The binder covered a patch of strands and loops on a serine/threonine protein phosphatase from Actinomycetes, where hydrophobic side chains lay among acidic ones. The structures and outcomes below all came from computed predictions, and no affinity was measured.

Target sequence: MSAPPPEGLPDPEDVFDHLRREDGEHVGYIEMSADGRFIPYDRLWVRRSEAMELDEAEAVLDAIGLRLLAEDWLLEEDDLQTGEASWTRVRIREIHRDRVIVARAMEDLSATNIAKSVDLIGAIELPLPTTRLRSAS

Starting nanobody: DVQLQASGGGSVQAGGSLRLSCVASQNNLTNSIMGWYRQVPGSQRERVALISKKKTFLAGSVEGRFTISRDNAKNSIYLQMNNLKPEDSAVYYCRALAGRSYWGQGTQVTVSS

Predicted starting complex, target first:
């Protein structure tokens, strides 16, 4: 998949929340383009396809669902003392319309000690859309 | 759930006009996308017109002849159809996208030459 979209959001007056039919979960957004076609965005405001028919855009978002919450992500951080950019493994804890809250996950310890856990070392709030998150897979 | 009720269909001679109405049962559709589709037996439904809060879209085949509008106080949209042609004959369905997609029952438009 491509990198997250550049800064800015589509015009909110042309964008609708999309709720998955089966359970009503808010799985993304759909924008109506000027040519009467539709662009699906996931909950992180990442564009998931070119403009398409409405039913197709709905299906794209239904298929993605909320898997974002089950995945590992890489967060870009700068170390002020070294000036180096680094990528820290995080999990998404909350997604809101205009922001996402992530938490660092402890990396897996040896198999003989402790199974990998998601312990919060600190919650970090990022505005959406963001270029500071990448899929870890 | 949203219930959509379409009305205003009927028979008309070519060159005539009709106005379709679609009333939604829920009063919070002001920020939804609504629109009209039409279907001739044996074909897929075709998009005719869409309206969002700010923008409208009209299919090329009806541009200049049809106008879509919204009256938020009446929770309704309208399709004004002028200069009707026999190829406009179809069942017209209204649709609302308000979290999920809802369809109204169709209203028949028949244009005789």
């Amino acid at each position: 998949m491509s990198a997250p979209p550049p800064e800015g959001l589509p015009d909110p007056e042309d964008v609708f929340d999309h709720l998955r039919r089966e359970d009503g979960e808010h799985v993304g957004y759909i924008e109506m383009s000027a040519d009467g076609r539709f662009i699906p965005y996931d909950r992180l405001w990442v564009r998931r396809s070119e403009a398409m028919e409405l039913d197709e855009a709905e299906a794209v978002l239904d298929a993605i669902g909320l898997r974002l919450l089950a995945e590992d992500w890489l967060l870009e951080e700068d170390d002020l003392q070294t000036g180096e950019a680094s990528w820290t493994r995080v999990r998404i804890r909350e997604i809101h319309r205009d922001r996402v809250i992530v938490a660092r996950a402890m990396e897996d310890l040896s198999a003989t000690n402790i199974a990998k856990s998601v312990d919060l070392i600190g919650a970090i709030e990022l505005p959406l859309p963001t270029t500071r998150l990448r899929s870890a897979s | 759930d949203v219930q959509l009720q379409a009305s205003g269909g009927g028979s008309v001679q070519a060159g005539g006009s009709l106005r379709l109405s679609c009333v939604a049962s829920q009063n919070n559709l002001t920020n939804s996308i609504m629109g009209w589709y039409r279907q001739v037996p044996g074909s897929q439904r075709e998009r005719v017109a869409l309206i969002s809060k700010k923008k409208t879209f009209l299919a090329g085949s009806v541009e200049g002849r049809f106008t879509i509008s919204r009256d938020n106080a009446k929770n309704s949209i309208y399709l004004q159809m002028n200069n009707l042609k026999p190829e406009d004959s179809a069942v017209y369905y209204c649709r609302a996208l308000a979290g999920r997609s809802y369809w109204g029952q169709g209203t028949q438009v028949t244009v005789s030459s």

Numbering runs sequentially along each chain, without an antibody scheme. At the start, the binder's CDR1 touched target Phe16 and Met32, CDR2 reached from Glu13 and Asp14 across to Gly36 and Phe38, and CDR3 met Phe16, Leu19, Arg21, Leu54 and Asp55. Each mutant was made from the running best binder, initially this one.

Ser52Pro/Leu97Thr replaced a CDR2 serine hydrogen-bonded to target Asp14 and a CDR3 leucine resting on target Phe16. In terms of predicted binding, it was a step backward from the running best. Pro52 lay against target Phe16 and Met32, and Thr97 against target Leu54. These contacts may not have repaid the lost ones, though neither mutation was isolated.

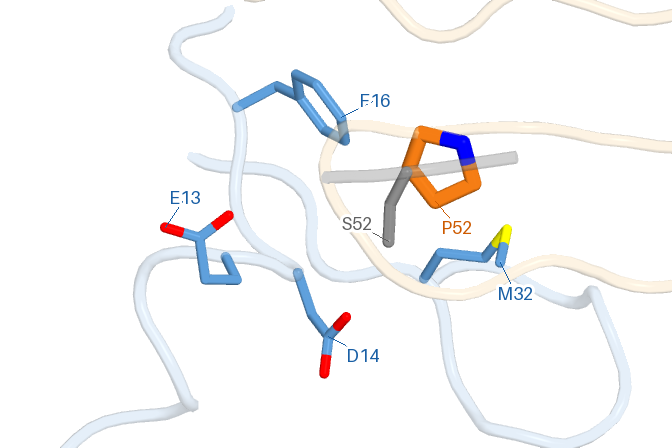
Ser52Pro near target Glu13, Asp14, Phe16 and Met32, with the old side chain gray, the new one orange and target residues blue. Only one of the repeated predictions is pictured each time, with dashes for its possible hydrogen bonds; a bond that most other predictions lack is treated as absent in the text.

Ser32Gly/Gly99His/Arg100Tyr changed a CDR1 serine grazing target Phe16, a CDR3 glycine bonded backbone to backbone with target Leu19, and an arginine against target Arg21. Variant and running best were predicted to bind about the same. His99 kept the backbone bond, and Tyr100 touched Leu19 and Arg21. The added packing brought no evident gain, and the mutant was set aside.

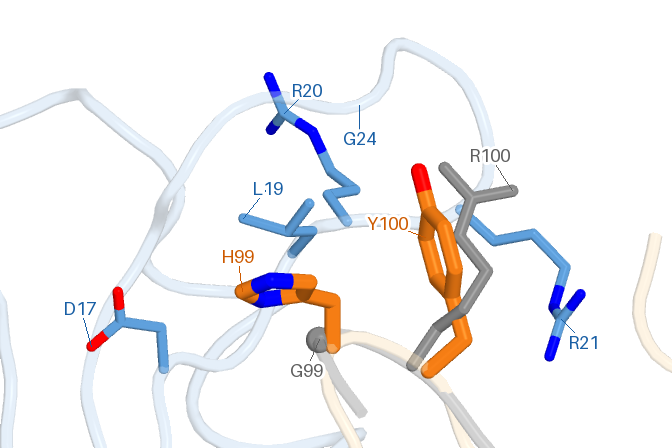
Arg100Tyr and Gly99His near target Asp17, Leu19 and Arg21.

Ser52Pro/Lys54Glu/Arg95Ile altered the serine bonded to target Asp14, a CDR2 lysine against target Glu13, and a CDR3 arginine that touched target Leu54 and paired with Asp55. The change was roughly neutral for predicted binding and was not kept. Pro52 met target Met32, Glu54 sat near the like-charged Glu13, and Ile95 had no steady partner. New packing, including binder Leu97 on target Phe38, perhaps offset the losses.

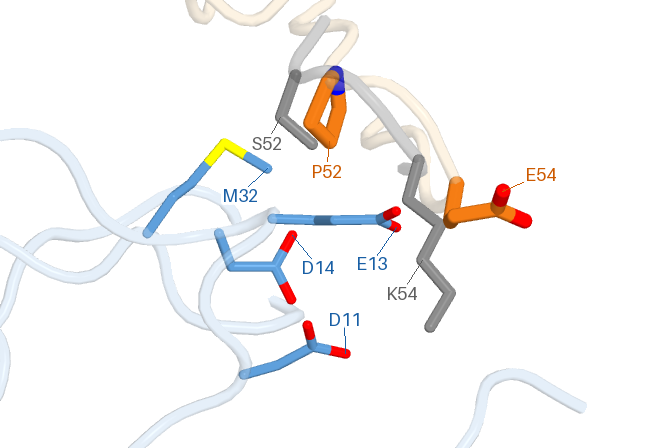
Ser52Pro and Lys54Glu near target Glu13, Asp14 and Met32.

Asn31Gly/Ile33Gln/Arg95Tyr changed the same arginine and two CDR1 residues: an asparagine skimming target Phe16 and an isoleucine seated on target Phe16 and Met32. Honestly, the modelled mutant looked like a large step backward. It had no reliable placement on the target. A polar glutamine may have suited that hydrophobic spot poorly, but the other mutations could have contributed.

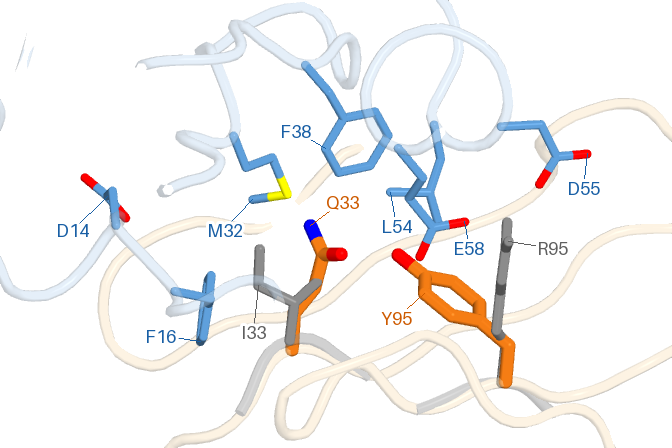
Ile33Gln and Arg95Tyr with target Phe16, Met32, Leu54 and Asp55.

Leu50Arg/Lys55Tyr replaced a CDR2 leucine against target Met32, Gly36 and Phe38, and a lysine salt-bridged to target Asp14. Upon mutation, the complex was predicted to form less readily. Arg50 hydrogen-bonded to the Gly36 backbone and Tyr55 met target Ser33 and Ala34, but the binder shifted and its Arg95 left target Leu54 and Asp55. Placing a charge against methionine and phenylalanine was plausibly costly.

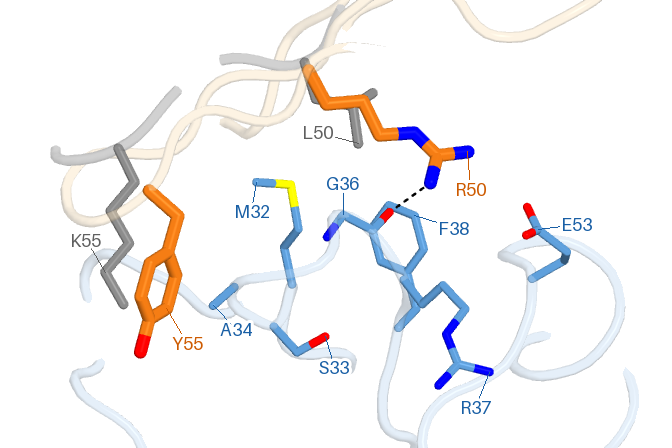
Leu50Arg and Lys55Tyr near target Met32, Ala34, Gly36 and Phe38.

Leu97Val/Arg100Tyr changed the CDR3 residues lying on target Phe16 and Arg21, respectively. For predicted binding, this was an improvement, and it became the running best. Val97 only brushed target Leu54, while Tyr100 spread over target Leu19, Arg21 and Gly24. Binder Ser101 gained hydrogen bonds to target Arg21 and Glu58. The broad ring probably helped, although it had brought no net gain alongside Ser32Gly/Gly99His.

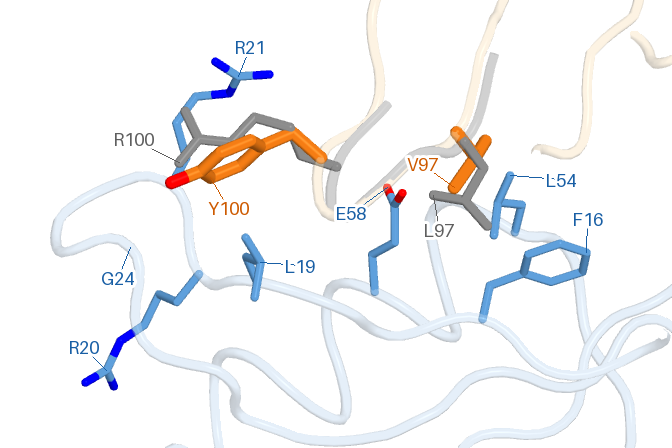
Arg100Tyr and Leu97Val near target Phe16, Leu19, Arg21 and Leu54.

Arg95Lys/Ser101Phe replaced that newly bonded serine and the arginine, which now touched target Leu54 and paired with both Asp55 and Glu58. Against the running best, the variant was predicted to bind far more weakly. No dependable arrangement emerged. Phenylalanine lacks serine's hydroxyl and lysine lacks arginine's forked head, so the polar links around Glu58 may have failed.

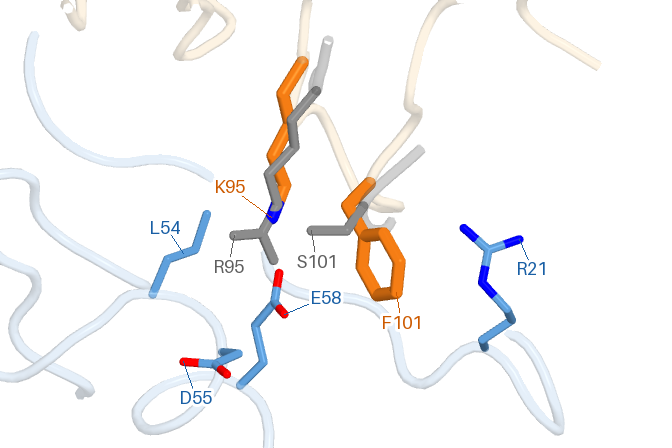
Arg95Lys and Ser101Phe with target Arg21, Leu54, Asp55 and Glu58.

Lys53Gln/Lys55Leu/Val97Leu changed a CDR2 lysine grazing target Glu13, the lysine paired with target Asp14, and the valine brushing target Leu54. The change helped predicted binding and was carried forward. Gln53 bonded backbone to backbone with Glu13, Leu55 covered target Asp14, Met32, Ser33 and Ala34, and the restored Leu97 reached target Phe16, Phe38 and Leu54. Together, wider packing and the new bond apparently outweighed the lost salt bridges.

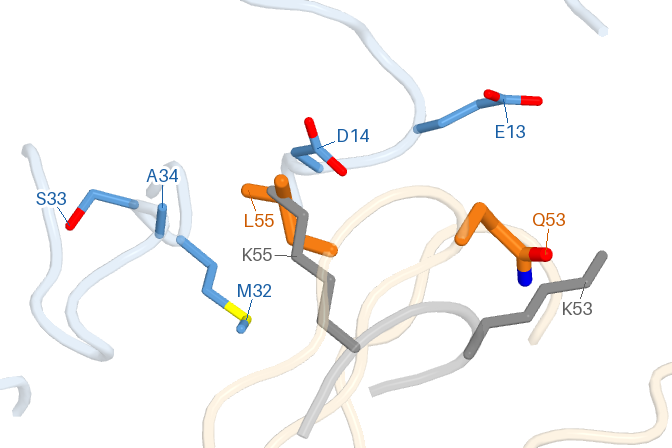
Lys55Leu and Lys53Gln near target Glu13, Asp14, Met32 and Ala34.

Ser52Thr/Gly99Asn/Tyr100Glu altered the serine bonded to target Asp14, the glycine now bonded to the backbone of target Asp17 and Leu19, and the tyrosine on Leu19 and Arg21. In the prediction, this mutant looked like a major setback. Thr52 kept its hydrogen bond, but Asn99 lost the backbone pairing and Glu100 found no lasting contact, suggesting that CDR3 had loosened.

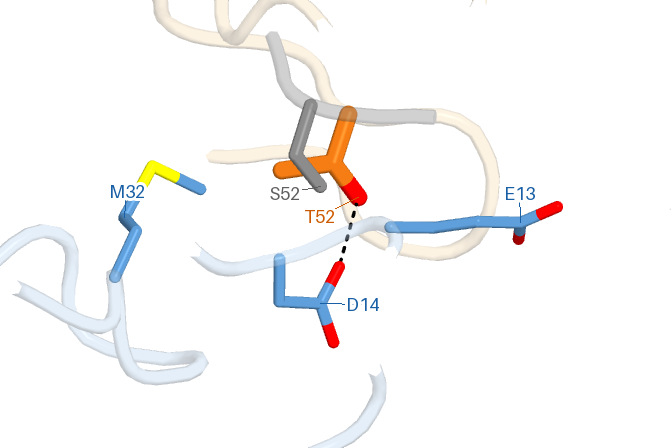
Ser52Thr near target Glu13, Asp14 and Met32.

Phe57Arg/Arg95Leu replaced a CDR2 ring lying on target Asp35 and Gly36, and an arginine that by now only skimmed target Leu54. With these mutations, the complex was expected to form less readily. Arg57 bonded to the backbone of target Ala34 and Leu95 met Leu54, while binder Gln53 left target Glu13. Losing the flat ring over the glycine-containing loop was one likely cost.

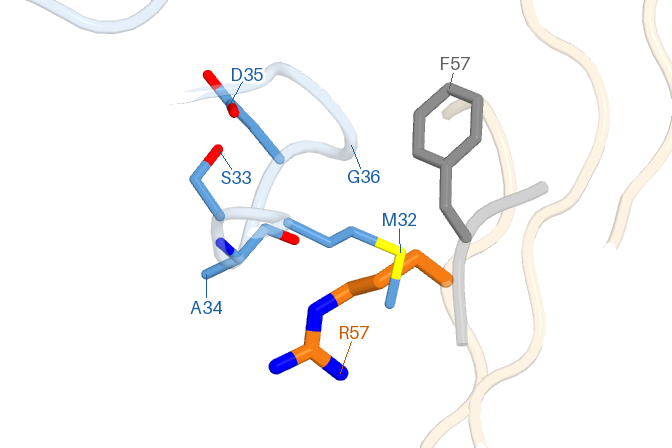
Phe57Arg near target Ala34, Asp35 and Gly36.

Leu55Tyr/Phe57Lys/Gly99Ile changed that same ring, the leucine covering target Asp14 and Met32 through Ala34, and the glycine paired with target Asp17 and Leu19. In computed binding, it was a large step back from the running best. Tyr55 kept the leucine's partners, but Lys57 held only target Gly36 and Ile99 made no stable contact. The binder shifted, and its framework Arg47 lost its bonds to target Gly36 and Glu53. Several anchors seemed to have failed together.

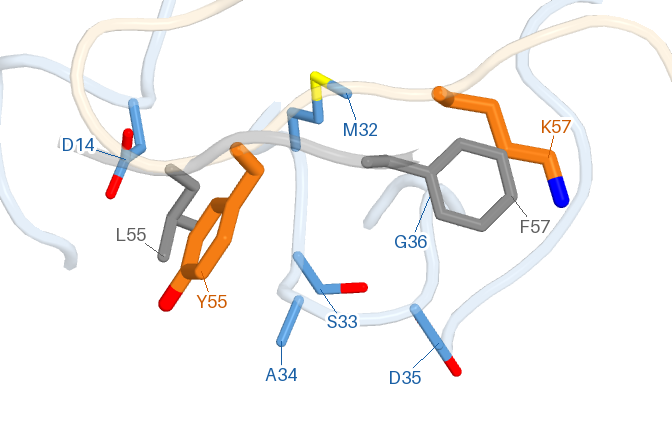
Leu55Tyr and Phe57Lys near target Asp14, Met32, Ala34 and Gly36.

Leu55Phe/Arg95Glu replaced the leucine spanning target Asp14 and Met32 through Ala34, and the arginine at the edge of target Leu54. Compared with the running best, the variant was predicted to bind much more weakly. Phe55 retained only Asp14 and Ala34, and Glu95 still scarcely reached Leu54. The ring may have fitted poorly, and target Asp55 and Glu58 may have repelled the new acid.

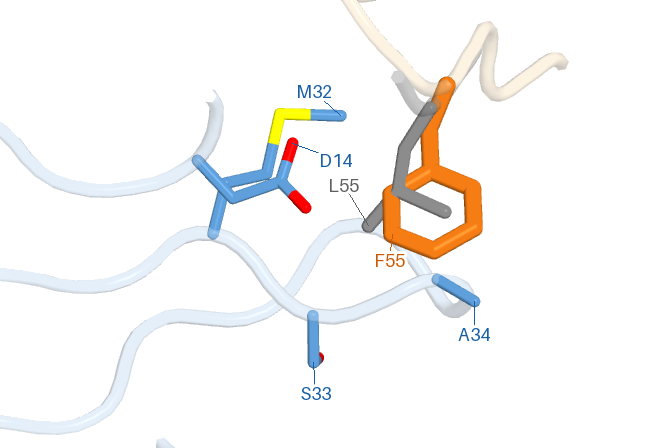
Leu55Phe near target Asp14, Met32, Ser33 and Ala34.

Leu50Phe/Tyr100Glu changed the leucine on target Met32, Gly36 and Phe38, and the tyrosine on target Leu19 and Arg21. The change badly hurt predicted binding. Phe50 lost Gly36, Glu100 lost Arg21, and binder Leu97 came off Phe38. Extra bulk in the hydrophobic centre and the missing CDR3 ring could both have mattered.

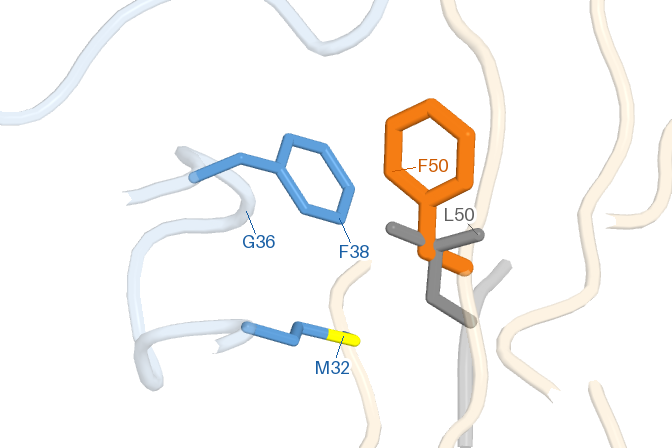
Leu50Phe near target Met32, Gly36 and Phe38.

Ser52Lys/Phe57Tyr/Tyr100Leu altered the serine bonded to target Asp14, the ring over target Asp35 and Gly36, and the ring over target Leu19 and Arg21. Frankly, the modelled mutant looked far worse. It could not be placed with confidence, leaving no contacts to explain the result. One possibility was that lysine was too long for the serine's space.

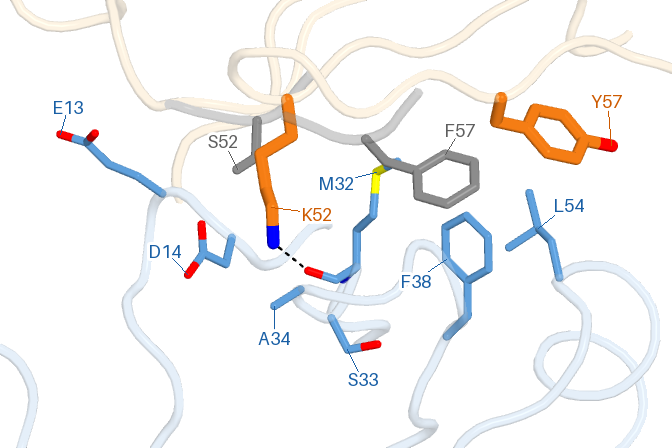
Ser52Lys and Phe57Tyr with target Asp14, Met32, Ala34 and Phe38.

Gln53Phe/Leu97Glu replaced the glutamine bonded to the backbone of target Glu13 and the leucine among target Phe16, Phe38 and Leu54. After these mutations, the complex was predicted to form much less readily. Phe53 touched Glu13 without the bond, while Glu97 lost Phe38 and sat near target Glu58. An acid among hydrophobic residues and beside another acid was probably unfavorable.

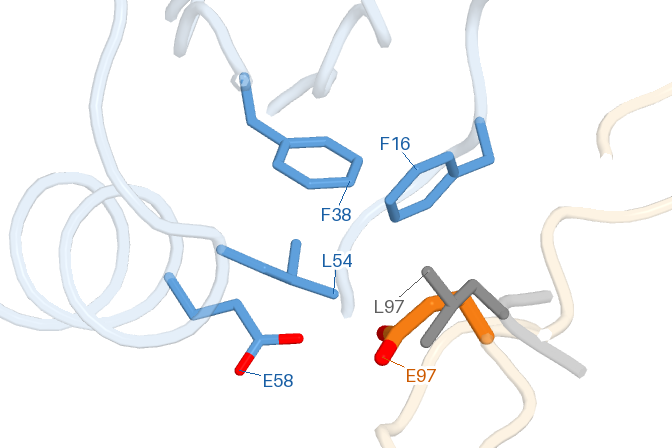
Leu97Glu near target Phe16, Phe38, Leu54 and Glu58.

Gln53Tyr/Thr56Phe changed the glutamine at target Glu13 and a CDR2 threonine that lightly touched target Met32 and Ala34. In terms of predicted binding, it fell behind the running best. Tyr53 stayed against Glu13 but lost the backbone bond, and Phe56 remained marginal. Binder Lys54 also left target Asp11, so the added rings seemingly disturbed CDR2 for little return.

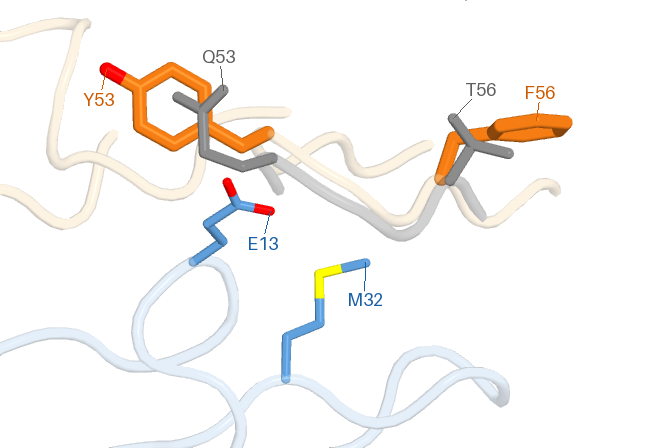
Gln53Tyr and Thr56Phe near target Glu13 and Met32.

Ser52Thr/Phe57Lys replaced the serine bonded to target Asp14 and the ring on target Asp35 and Gly36. Set against the running best, the variant was expected to bind far more weakly. Thr52 traded its hydrogen bond for contact with target Phe16 and Met32, and binder Gln53 and Lys54 lost target Glu13 and Asp11, respectively. Lys57 kept the ring's partners, so the cost may have lain in how CDR2 sat as a whole.

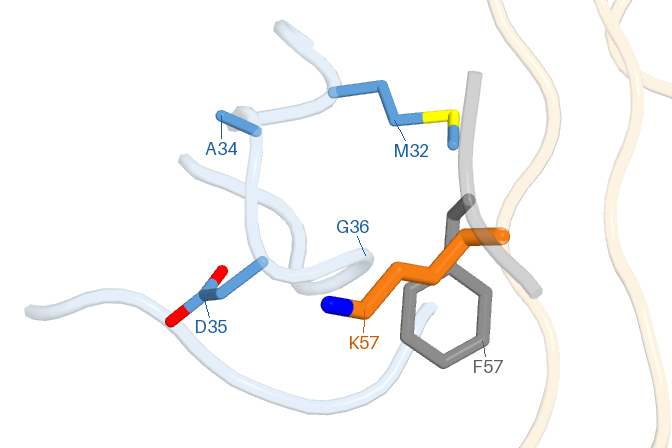
Phe57Lys near target Ala34, Asp35 and Gly36.

Ser52Gln/Leu55Ile/Gly99Met changed the serine at target Asp14, the leucine reaching from there to target Met32 through Ala34, and the glycine paired with target Asp17 and Leu19. The change sharply hurt predicted binding. No trustworthy complex emerged, so the cause stayed uncertain, though enlarging two small interface residues may have caused crowding.

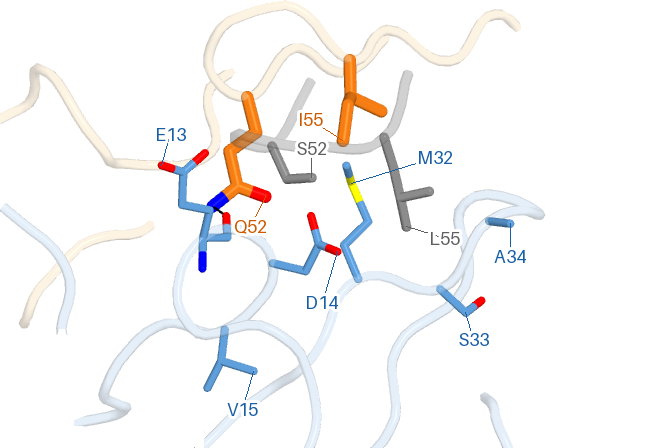
Leu55Ile and Ser52Gln with target Asp14, Met32, Ser33 and Ala34.

The best design overall came from the Lys53Gln/Lys55Leu/Val97Leu mutant. Because binder position 97 had returned to leucine, it differed from the start only by Lys53Gln/Lys55Leu/Arg100Tyr. It was predicted to bind far better than the start, with a confidently modelled interface.

Final sequence: DVQLQASGGGSVQAGGSLRLSCVASQNNLTNSIMGWYRQVPGSQRERVALISQKLTFLAGSVEGRFTISRDNAKNSIYLQMNNLKPEDSAVYYCRALAGYSYWGQGTQVTVSS

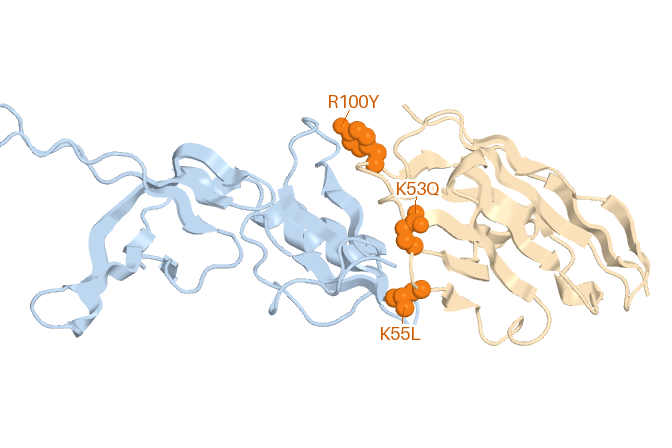
The whole final complex, with the target pale blue, the binder pale orange and side chains that differ from the start as orange spheres.

The predictions favored aliphatic binder side chains over the target's Phe16, Met32 and Phe38: isoleucine at 33 and leucines at 50, 55 and 97. Rings flanked them, with binder Phe57 on target Asp35 and Gly36, and binder Tyr100 on target Leu19 and Arg21. Along the target's acidic loop, the favored binder had a small Ser52 bonded to Asp14, Gln53 paired with the Glu13 backbone, and Lys54 salt-bridged to Asp11 and Glu13. Binder Gly99 paired with the target strand at Asp17 and Leu19, while framework Arg47 held target Gly36 and Glu53.

The predictions disfavored mutants that put charge at binder positions 50 or 97, rings at 50, 53 or 55, a basic residue at 57, or glutamate at 100. Losing the backbone bonds at 53 or 99 repeatedly accompanied weaker predicted binding, whereas His99, which kept its bond, was tolerated. Salt bridges from binder positions 55 and 95 appeared dispensable. Every mutant combined several mutations, so these preferences for single positions remained inferences.